Target, the N-terminal domain of a Halogranum glutathione S-transferase: MSDDEPTITLYRLQACPYCERVVRKLQECDVDYRSRFVEPMHSDRNVVKRISGKRSVPAIEDHSTGVTMSESANIVDYLEKTYGGAA

Starting antibody Fv, numbered sequentially along each chain: VH: QVQLVQSGGGVVQPRRSLRLSCAASGFTFSDAAMHWVRQAPGKGLEWVAVIMDSGIIKYYADSVKGRFTVSRDNSKNTLYLQMNSLRAEDTSVYYCARLKYTEDEDGRVLRMFDTWGQGTLVTVSS VL: QPVLTQPPSASGSPGQRVTISCSGSSSNIGSNGVNWYQQLPGTAPKLLIYSNNRRASGVPDRFSGSKSGTSASLAISGLQSEDEAVYYCAARPSIRRSVWVFGGGTKLTVL

A model of the two together, with the target as the first chain:
Amino acid sequence: MSDDEPTITLYRLQACPYCERVVRKLQECDVDYRSRFVEPMHSDRNVVKRISGKRSVPAIEDHSTGVTMSESANIVDYLEKTYGGAA
Amino acid sequence: QVQLVQSGGGVVQPRRSLRLSCAASGFTFSDAAMHWVRQAPGKGLEWVAVIMDSGIIKYYADSVKGRFTVSRDNSKNTLYLQMNSLRAEDTSVYYCARLKYTEDEDGRVLRMFDTWGQGTLVTVSS
Amino acid sequence: QPVLTQPPSASGSPGQRVTISCSGSSSNIGSNGVNWYQQLPGTAPKLLIYSNNRRASGVPDRFSGSKSGTSASLAISGLQSEDEAVYYCAARPSIRRSVWVFGGGTKLTVL
């Protein structure tokens, strides 16, 4: 009990290279996050669809900014612009 | 076998500089956030600095900000602490430590200093 | 003043149970997990407990941790002479940066 609330929820699958790219960027930018592992079947990912408009992963919900998005390249760029140090 | 081996300590006069090194092996250094923690003689642990994976994002304790610089060379698996304008109160054993990330069953990221170097004594005396 | 407060010392006889407290605030212990580190004489700190109550690899189950509100506790049952050490609690502040605060340490003496 009493764990810190995360800044970002990352919707992901295990062994997903695009998801791992986002995980590394989150750690590099020192962003607190929680992983939510979604259903393997694309059609079963209603939570992701509601959050990002697509059932694909990775997808994020940034609780501090209200931003939601999918596509690993978009997410990496967003994290760099929002949480990157000198930039 | 995860290991951090430190070097570079010694006795120096106030207002001089010293650079500490921490050589890593047994893990992917470029994936790890690295920290410095110090301990004055007979005193407790005091967090000093962190440098994130790529070396871009860094944070410092207020007590050393502006005087100490943490850096890393990922090609050499080595962490550094450049200590400038040294003061008597900087006298301490300096430890490097790896911050490990792991996930629990609910997807929460857990963080801990799971590996520490052996410590390097820095004595600042006139 | 230390952000996390520990008693400076504790003691017990072999076989007894000892607890070491760590008091913080809503911004650190109240919001984040607490880690415990053991420092044997003349050595570097070693991870004992993380995320309040999880034992690090190789740590005997006679070491346990707990957290309630803004306070945490390390318990050592079946106290042994090799448990004589300084014990530190640690937590992140509630700000979202990789900074840490340590308690002042509790020196445990085995009588």
């Amino acid at each position: 009990m009493s764990d810190d609330e995360p800044t970002i929820t990352l919707y992901r699958l295990q062994a997903c290279p695009y998801c791992e790219r986002v995980v590394r960027k989150l750690q590099e930018c020192d962003v607190d996050y929680r992983s939510r592992f979604v259903e393997p079947m694309h059609s079963d990912r209603n939570v992701v669809k509601r959050i990002s408009g697509k059932r694909s992963v990775p997808a994020i919900e940034d609780h501090s900014t209200g931003v939601t998005m999918s596509e690993s390249a978009n997410i990496v760029d967003y994290l760099e612009k929002t949480y990157g140090g000198a930039a | 076998q995860v290991q951090l081996v430190q070097s570079g300590g010694g006795v120096v006069q106030p207002r001089r500089s010293l650079r500490l090194s921490c050589a890593a092996s047994g893990f992917t250094f470029s994936d790890a956030a690295m920290h410095w923690v110090r301990q004055a003689p007979g005193k407790g642990l005091e967090w000093v600095a962190v440098i994130m994976d790529s070396g871009i994002i860094k944070y410092y304790a207020d007590s050393v900000k502006g005087r100490f610089t943490v850096s890393r060379d990922n090609s050499k698996n080595t962490l550094y602490l450049q200590m400038n304008s040294l003061r008597a109160e900087d006298t301490s054993v300096y430890y490097c430590a790896r911050l490990k990330y792991t996930e629990d069953e609910d997807g929460r990221v857990l963080r801990m200093f799971d590996t520490w170097g052996q410590g390097t004594l820095v004595t600042v005396s006139s | 003043q230390p952000v996390l407060t520990q008693p400076p010392s504790a003691s017990g006889s072999p076989g007894q149970r000892v607890t070491i407290s760590c008091s913080g605030s809503s911004s650190n212990i109240g919001s984040n997990g607490v880690n415990w580190y053991q420092q044997l004489p003349g050595t570097a700190p070693k991870l004992l407990i993380y995320s309040n109550n999880r034992r690090a690899s190789g740590v005997p189950d006679r070491f346990s941790g707990s957290k309630s509100g803004t306070s945490a506790s390390l318990a050592i049952s079946g106290l042994q002479s090799e448990d004589e050490a300084v014990y530190y609690c640690a937590a992140r502040p509630s700000i979202r940066r990789s900074v840490w605060v340590f308690g002042g340490g509790t020196k445990l003496t085995v009588l």

The site spanned the target's helical residues R24, Q27 and E28, the loop at D30 and D32, and the strand from Y33 to S35, with both chain termini nearby. Heavy-chain CDR-H1 and CDR-H2 faced the helix, CDR-H3 ran along the strand, and light-chain CDR-L3 reached target D30. All structures and binding outcomes here were computed, and none was measured.

## Design 1: CDR-H3

The mutations were heavy-chain Y101->L/R111->S. Y101 had packed against target Q27, and R111 had formed a salt bridge with target D32.

Predicted affinity decreased, and the starting antibody remained the current lead. No reliable pose emerged. Losing the aromatic ring, the charge pair or both may have been responsible.

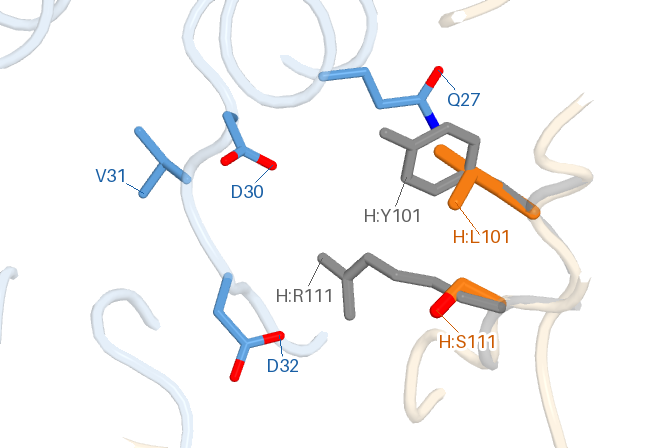
Heavy-chain Y101->L/R111->S overlaid on the starting pose near target Q27, D30 and D32, with old side chains gray, new ones orange and target residues blue. Here and below, any dashes link polar atoms that lie close in one sampled model; the text goes by what most predictions agree on, which may be fewer bonds.

## Design 2: CDR-H2

In the starting antibody, heavy-chain M52 lay against target E28 and D30, D53 sat close to the like-charged target E28, and I57 touched target G85. They were changed together as M52->R/D53->Y/I57->T.

The modelled interface improved greatly, making this the current lead. R52 packed against target E28 and C29, Y53 covered target R24, Q27 and E28, and T57 only grazed target G84. Heavy-chain E103 also gained a salt bridge with target R12. Trading a repelling acid for a broad packing surface, with a positive charge next door, plausibly suited this acidic patch, though no single mutation could be credited.

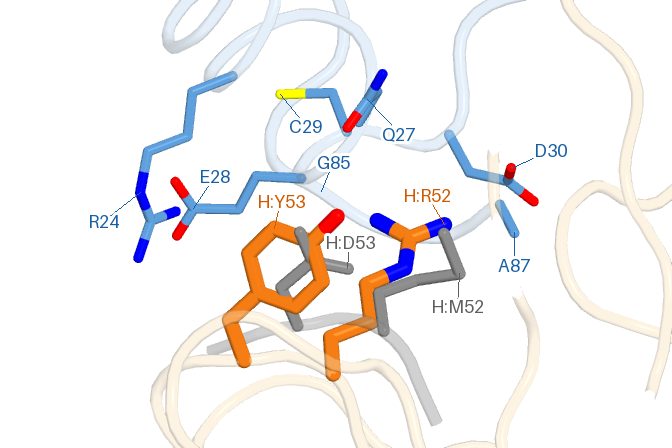
Heavy-chain M52->R/D53->Y beside target R24, Q27, E28, C29 and D30.

## Design 3: CDR-H2 and CDR-H3

Heavy-chain Y53->G/R111->Q altered the ring lying on target R24, Q27 and E28 and the arginine that now paired with both target D30 and D32.

This design underperformed badly in silico and could not be placed on the target with confidence. Glycine has no side chain to pack and glutamine no charge, so two supports probably went at once.

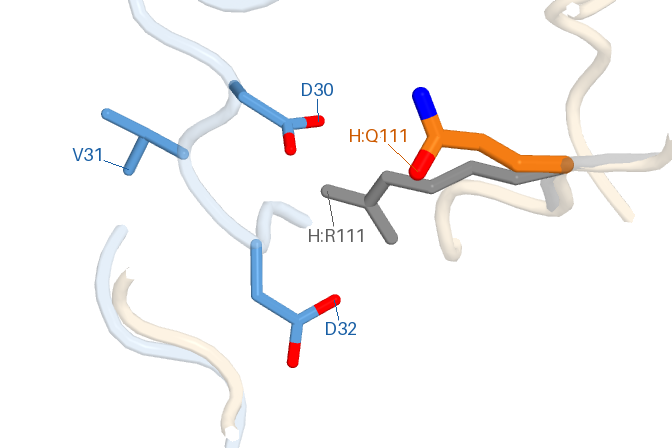
Heavy-chain R111->Q overlaid on the lead's pose near target D30, V31 and D32.

## Design 4: CDR-H1 and CDR-H3

Next came heavy-chain D31->R/Y101->N. D31 had made a salt bridge with target R24, while Y101 had packed on target Q27 and hydrogen-bonded to its backbone and to target D30.

Predicted affinity decreased sharply. The pose shifted, R31 sat near the like-charged target R24, and N101 still touched target Q27 but made neither hydrogen bond. Heavy-chain Y53 also lost contact with target R24. Charge repulsion and the shorter reach of asparagine were both likely contributors.

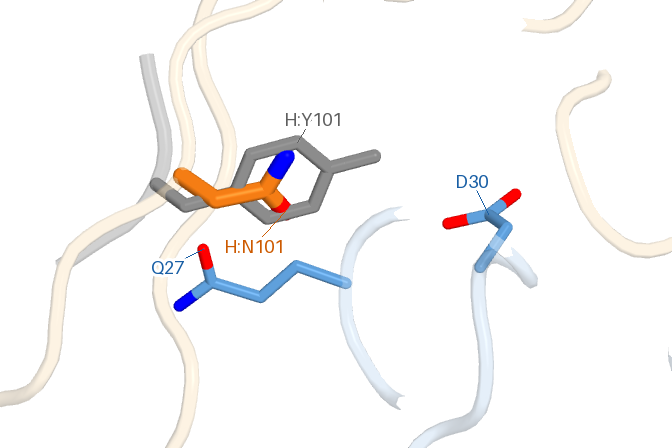
Heavy-chain Y101->N near target Q27 and D30.

## Design 5: CDR-H2 and CDR-L3

Heavy-chain Y53->L was paired with light-chain P93->H. The tyrosine had covered target R24, Q27 and E28, whereas the proline had no consistent target contact.

The pair outperformed the current lead in silico and was carried forward. L53 kept all three packing partners, and both it and heavy-chain S54 gained backbone hydrogen bonds to target E28. H93 made no lasting contact, but light-chain R92 gained a hydrogen bond to the backbone of target D30. Leucine may have let CDR-H2 settle closer, or removing proline may have relaxed CDR-L3.

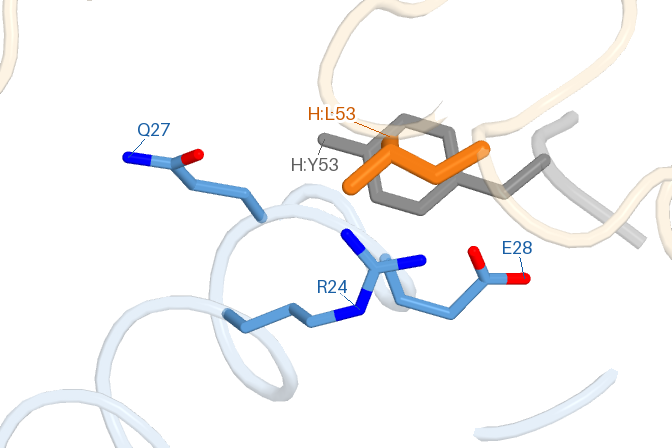
Heavy-chain Y53->L against target R24, Q27 and E28.

## Design 6: CDR-H2 and CDR-H3

Heavy-chain Y59 had hydrogen-bonded to the backbone of target G85, A86 and A87 and packed on A87, while R111 bridged target D30 and D32. The mutations were Y59->W/R111->K.

The modelled interface deteriorated. W59 kept only the packing, although K111 preserved both salt bridges. Among other changes, heavy-chain V109 lost its packing on target D32, and light-chain R92 its bond to the target D30 backbone. Lysine may have supported this network less well than arginine's broad guanidinium group, or the missing tyrosine hydroxyl may have mattered.

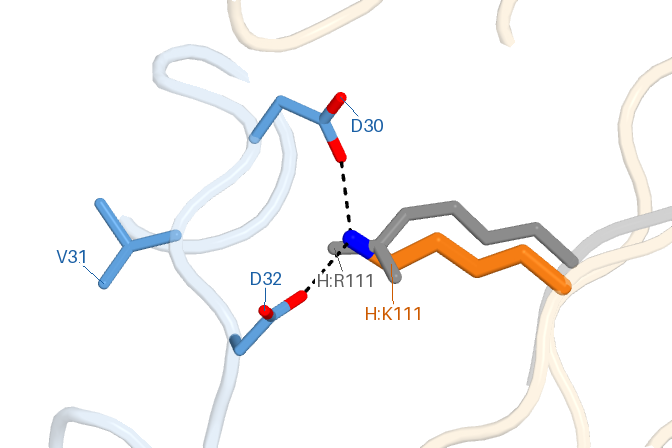
Heavy-chain R111->K near target D30, V31 and D32.

## Design 7: CDR-H2 and CDR-L3

This design combined heavy-chain L53->K with light-chain R97->H. L53 had rested on target R24, Q27 and E28. R97 had packed on target D30 and Y83 and hydrogen-bonded to the backbone of target C29, Y83 and A86.

A large decrease in predicted affinity followed, with no dependable pose. Lysine might have been repelled by target R24, and histidine lacks arginine's reach, but the two effects could not be separated.

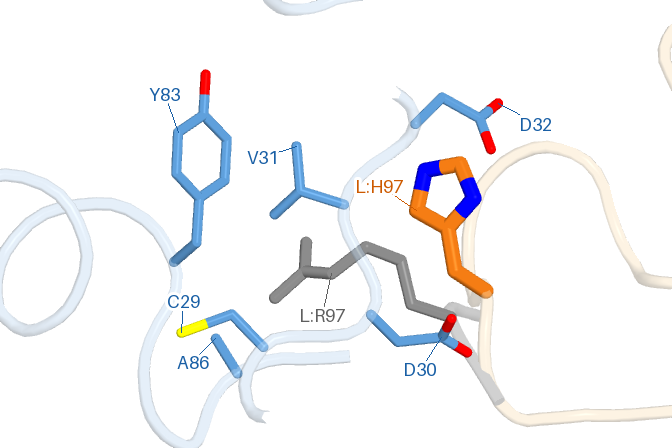
Light-chain R97->H overlaid on the lead's pose near target C29, D30, Y83 and A86.

## Design 8: CDR-H2, CDR-H3 and CDR-L3

Heavy-chain L53->N/Y101->H came with light-chain R97->L. L53 had packed on the target helix, Y101 had bonded to target Q27 and D30, and R97 to the backbone of target C29, Y83 and A86.

The modelled interface deteriorated severely, leaving the binding position uncertain. Asparagine offers less nonpolar surface than leucine, histidine is shorter than tyrosine, and a leucine side chain cannot hydrogen-bond. Any of these could have contributed.

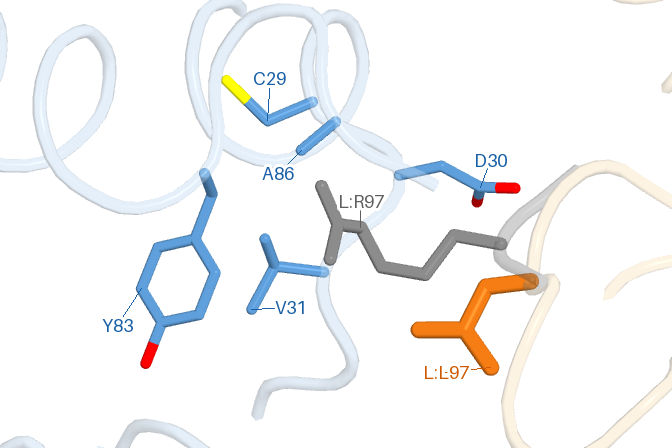
Light-chain R97->L overlaid on the lead's pose near target C29, D30, Y83 and A86.

## Design 9: CDR-H2 and CDR-H3

Heavy-chain Y59->D/R111->L replaced the tyrosine that held the backbone of target G85 to A87 and the arginine that paired with target D30 and D32.

In silico, it underperformed by a wide margin and yielded no trustworthy pose. As in designs 1 and 3, that coincided with loss of the charge at heavy-chain 111. An added acid near the target's C-terminus may also have been unfavorable.

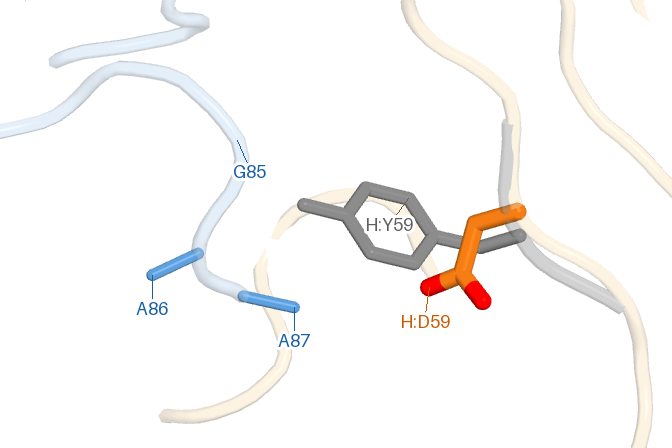
Heavy-chain Y59->D overlaid on the lead's pose near target G85, A86 and A87.

## Design 10: CDR-H1 and CDR-H3

The mutations were heavy-chain D31->E/D106->G. D31 had paired with target R24, and D106 had only brushed target R34 and S35.

Predicted affinity decreased. Yet E31 kept the salt bridge, G106 remained peripheral, and heavy-chain R108 gained contacts with target P6 and D32. The contacts did not explain the result, though a longer acid and a glycine could each have added costly flexibility.

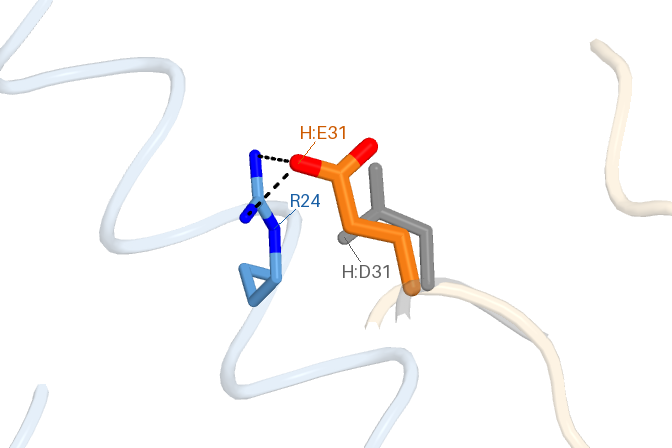
Heavy-chain D31->E beside target R24.

## Design 11: CDR-H2 and CDR-L3

Heavy-chain S54->N accompanied light-chain R97->G. S54 had hydrogen-bonded to target E28, and R97 had engaged target C29, D30, Y83 and A86.

Predicted affinity was essentially unchanged, so the current lead stayed. N54 merely packed on target E28, and G97 scarcely reached target D30. For all its contacts, the arginine appeared dispensable here. This cast suspicion on the heavy-chain mutations in designs 7 and 8, although histidine and leucine need not behave like glycine.

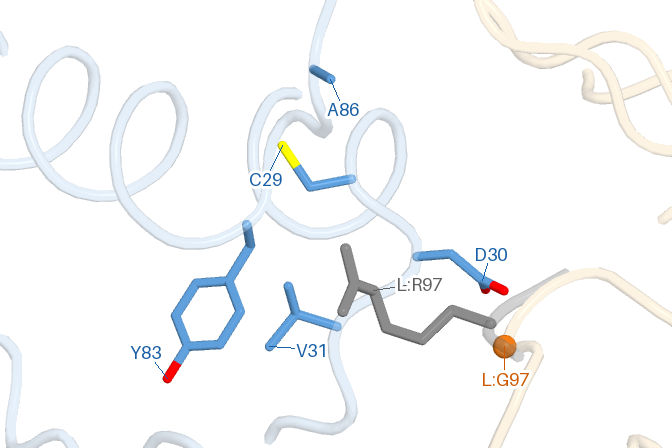
Light-chain R97->G near target C29, D30, Y83 and A86.

## Design 12: CDR-H2

Heavy-chain R52 had packed on target E28 and C29, and Y59 had bonded to the backbone of target G85 to A87. They were mutated as R52->K/Y59->I.

The modelled interface improved, and this became the current lead. K52 formed a salt bridge with target D30 and a hydrogen bond to the target E28 backbone, and heavy-chain T57 gained a hydrogen bond to E28. I59 had little contact with the target, and light-chain R92 and S98 each lost an interaction with target D30. Lysine's compact charged tip probably fitted the acidic loop better, although the mutation was not tested alone.

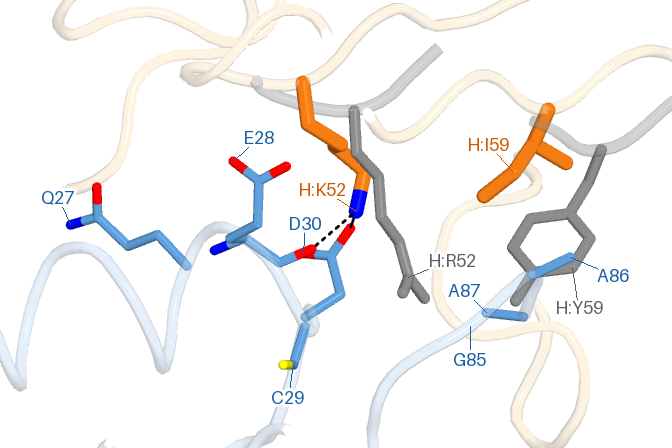
Heavy-chain R52->K/Y59->I near target E28, D30 and G85 to A87.

## Design 13: CDR-H3

Heavy-chain E103->V/D106->W changed a glutamate that paired with target R12 and hydrogen-bonded to target S35, along with the aspartate at the edge of target R34 and S35.

This design underperformed heavily in silico. V103 had no stable contact, and W106 only skimmed target R34. Heavy-chain Y101 lost its bond to the target Q27 backbone, and V109 its packing on target D32. Removing the charged anchor likely loosened CDR-H3, though the bulky tryptophan could also have disturbed the loop.

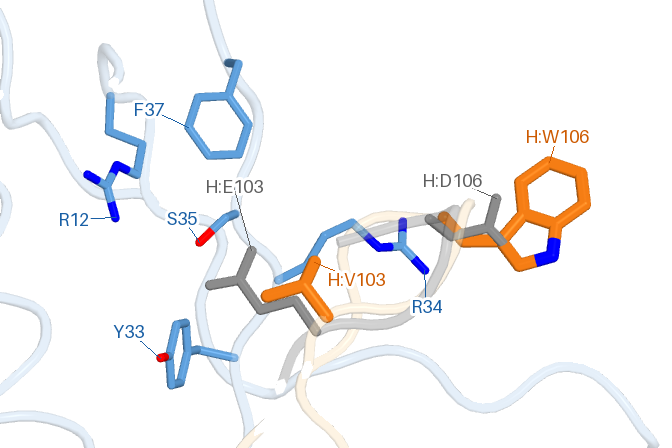
Heavy-chain E103->V/D106->W near target R12, R34 and S35.

## Design 14: CDR-H2

In heavy-chain S54->N/I59->W, the serine had hydrogen-bonded to target E28, and the isoleucine had lightly touched target A86 and A87.

The design performed about level with the current lead in silico and was not kept. N54 packed on target E28 and W59 on target A87, while heavy-chain L53 and T57 lost hydrogen bonds to E28. Added packing may have offset those losses. The tolerance of tryptophan here also hinted that R111->K was the costlier mutation in design 6.

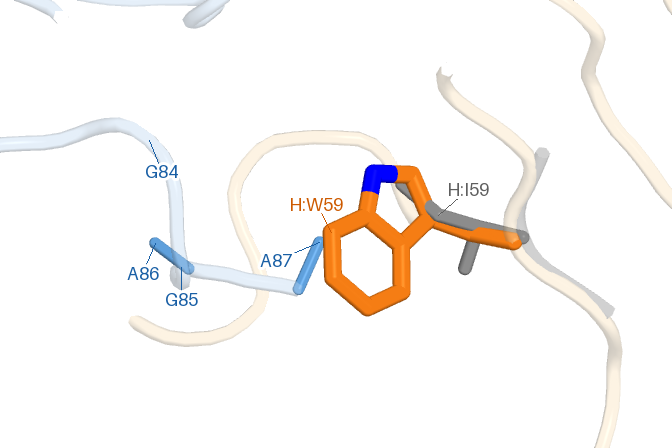
Heavy-chain I59->W near target G84 to A87.

## Design 15: CDR-H2 and CDR-L1

Heavy-chain L53->F was combined with light-chain S31->R. L53 had packed on target R24 and Q27 and made a backbone hydrogen bond to target E28, while S31 had just grazed target S2.

The modelled interface held steady, and the current lead was retained. F53 packed on all three helix residues, but heavy-chain S30 and S54 lost their hydrogen bonds to target R24 and E28, respectively. Light-chain R31 hardly reached target D3. The ring seemingly traded hydrogen bonding for packing.

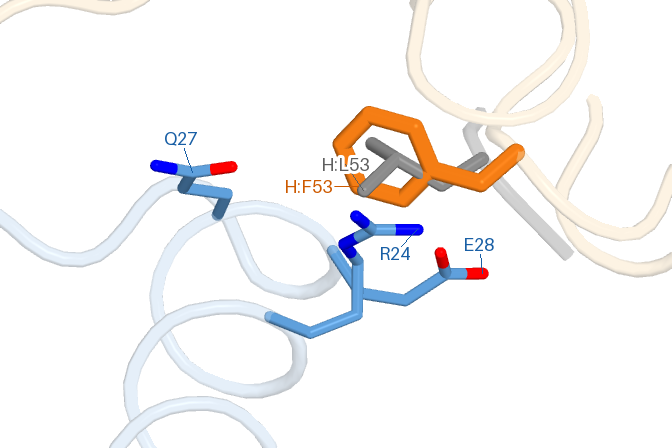
Heavy-chain L53->F against target R24, Q27 and E28.

## What the target wants

Design 12 was the best overall, with a confidently modelled interface and predicted affinity far above that of the start. It carried heavy-chain M52->K/D53->L/I57->T/Y59->I and light-chain P93->H.

Final sequence: VH: QVQLVQSGGGVVQPRRSLRLSCAASGFTFSDAAMHWVRQAPGKGLEWVAVIKLSGITKIYADSVKGRFTVSRDNSKNTLYLQMNSLRAEDTSVYYCARLKYTEDEDGRVLRMFDTWGQGTLVTVSS VL: QPVLTQPPSASGSPGQRVTISCSGSSSNIGSNGVNWYQQLPGTAPKLLIYSNNRRASGVPDRFSGSKSGTSASLAISGLQSEDEAVYYCAARHSIRRSVWVFGGGTKLTVL

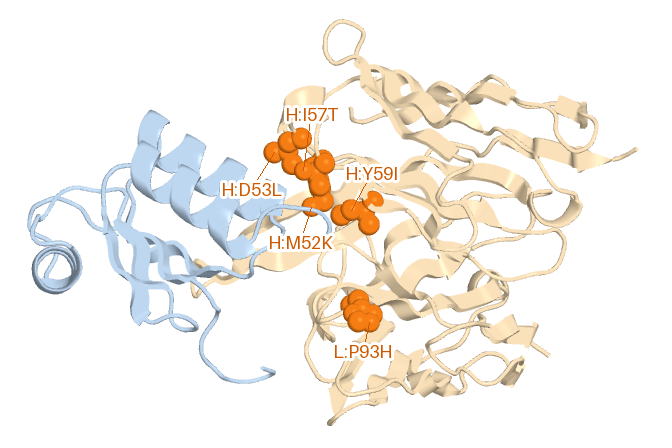
The final complex, with the target pale blue, the binder pale orange and side chains that differ from the start as orange spheres.

Mutations always came in groups, so the preferences at single positions are inferences. The predictions favored positive charge around the target's acidic loop: lysine at heavy-chain 52 for target D30, and arginine at heavy-chain 111 for target D30 and D32. They favored acids opposite the target's arginines, with heavy-chain D31 facing target R24 and heavy-chain E103 facing target R12.

On the target helix, they favored a large hydrophobic residue at heavy-chain 53, leucine or phenylalanine, and tyrosine at heavy-chain 101 to link target Q27 and D30. Heavy-chain G107 and V109 paired backbone to backbone with the target strand and were never varied. Heavy-chain 54 and 59 and light-chain 31 and 97 tolerated some substitution.

The predictions argued against a neutral residue at heavy-chain 111, a tiny, small polar or charged one at heavy-chain 53, a positive charge facing target R24, and the loss of heavy-chain Y101 or E103.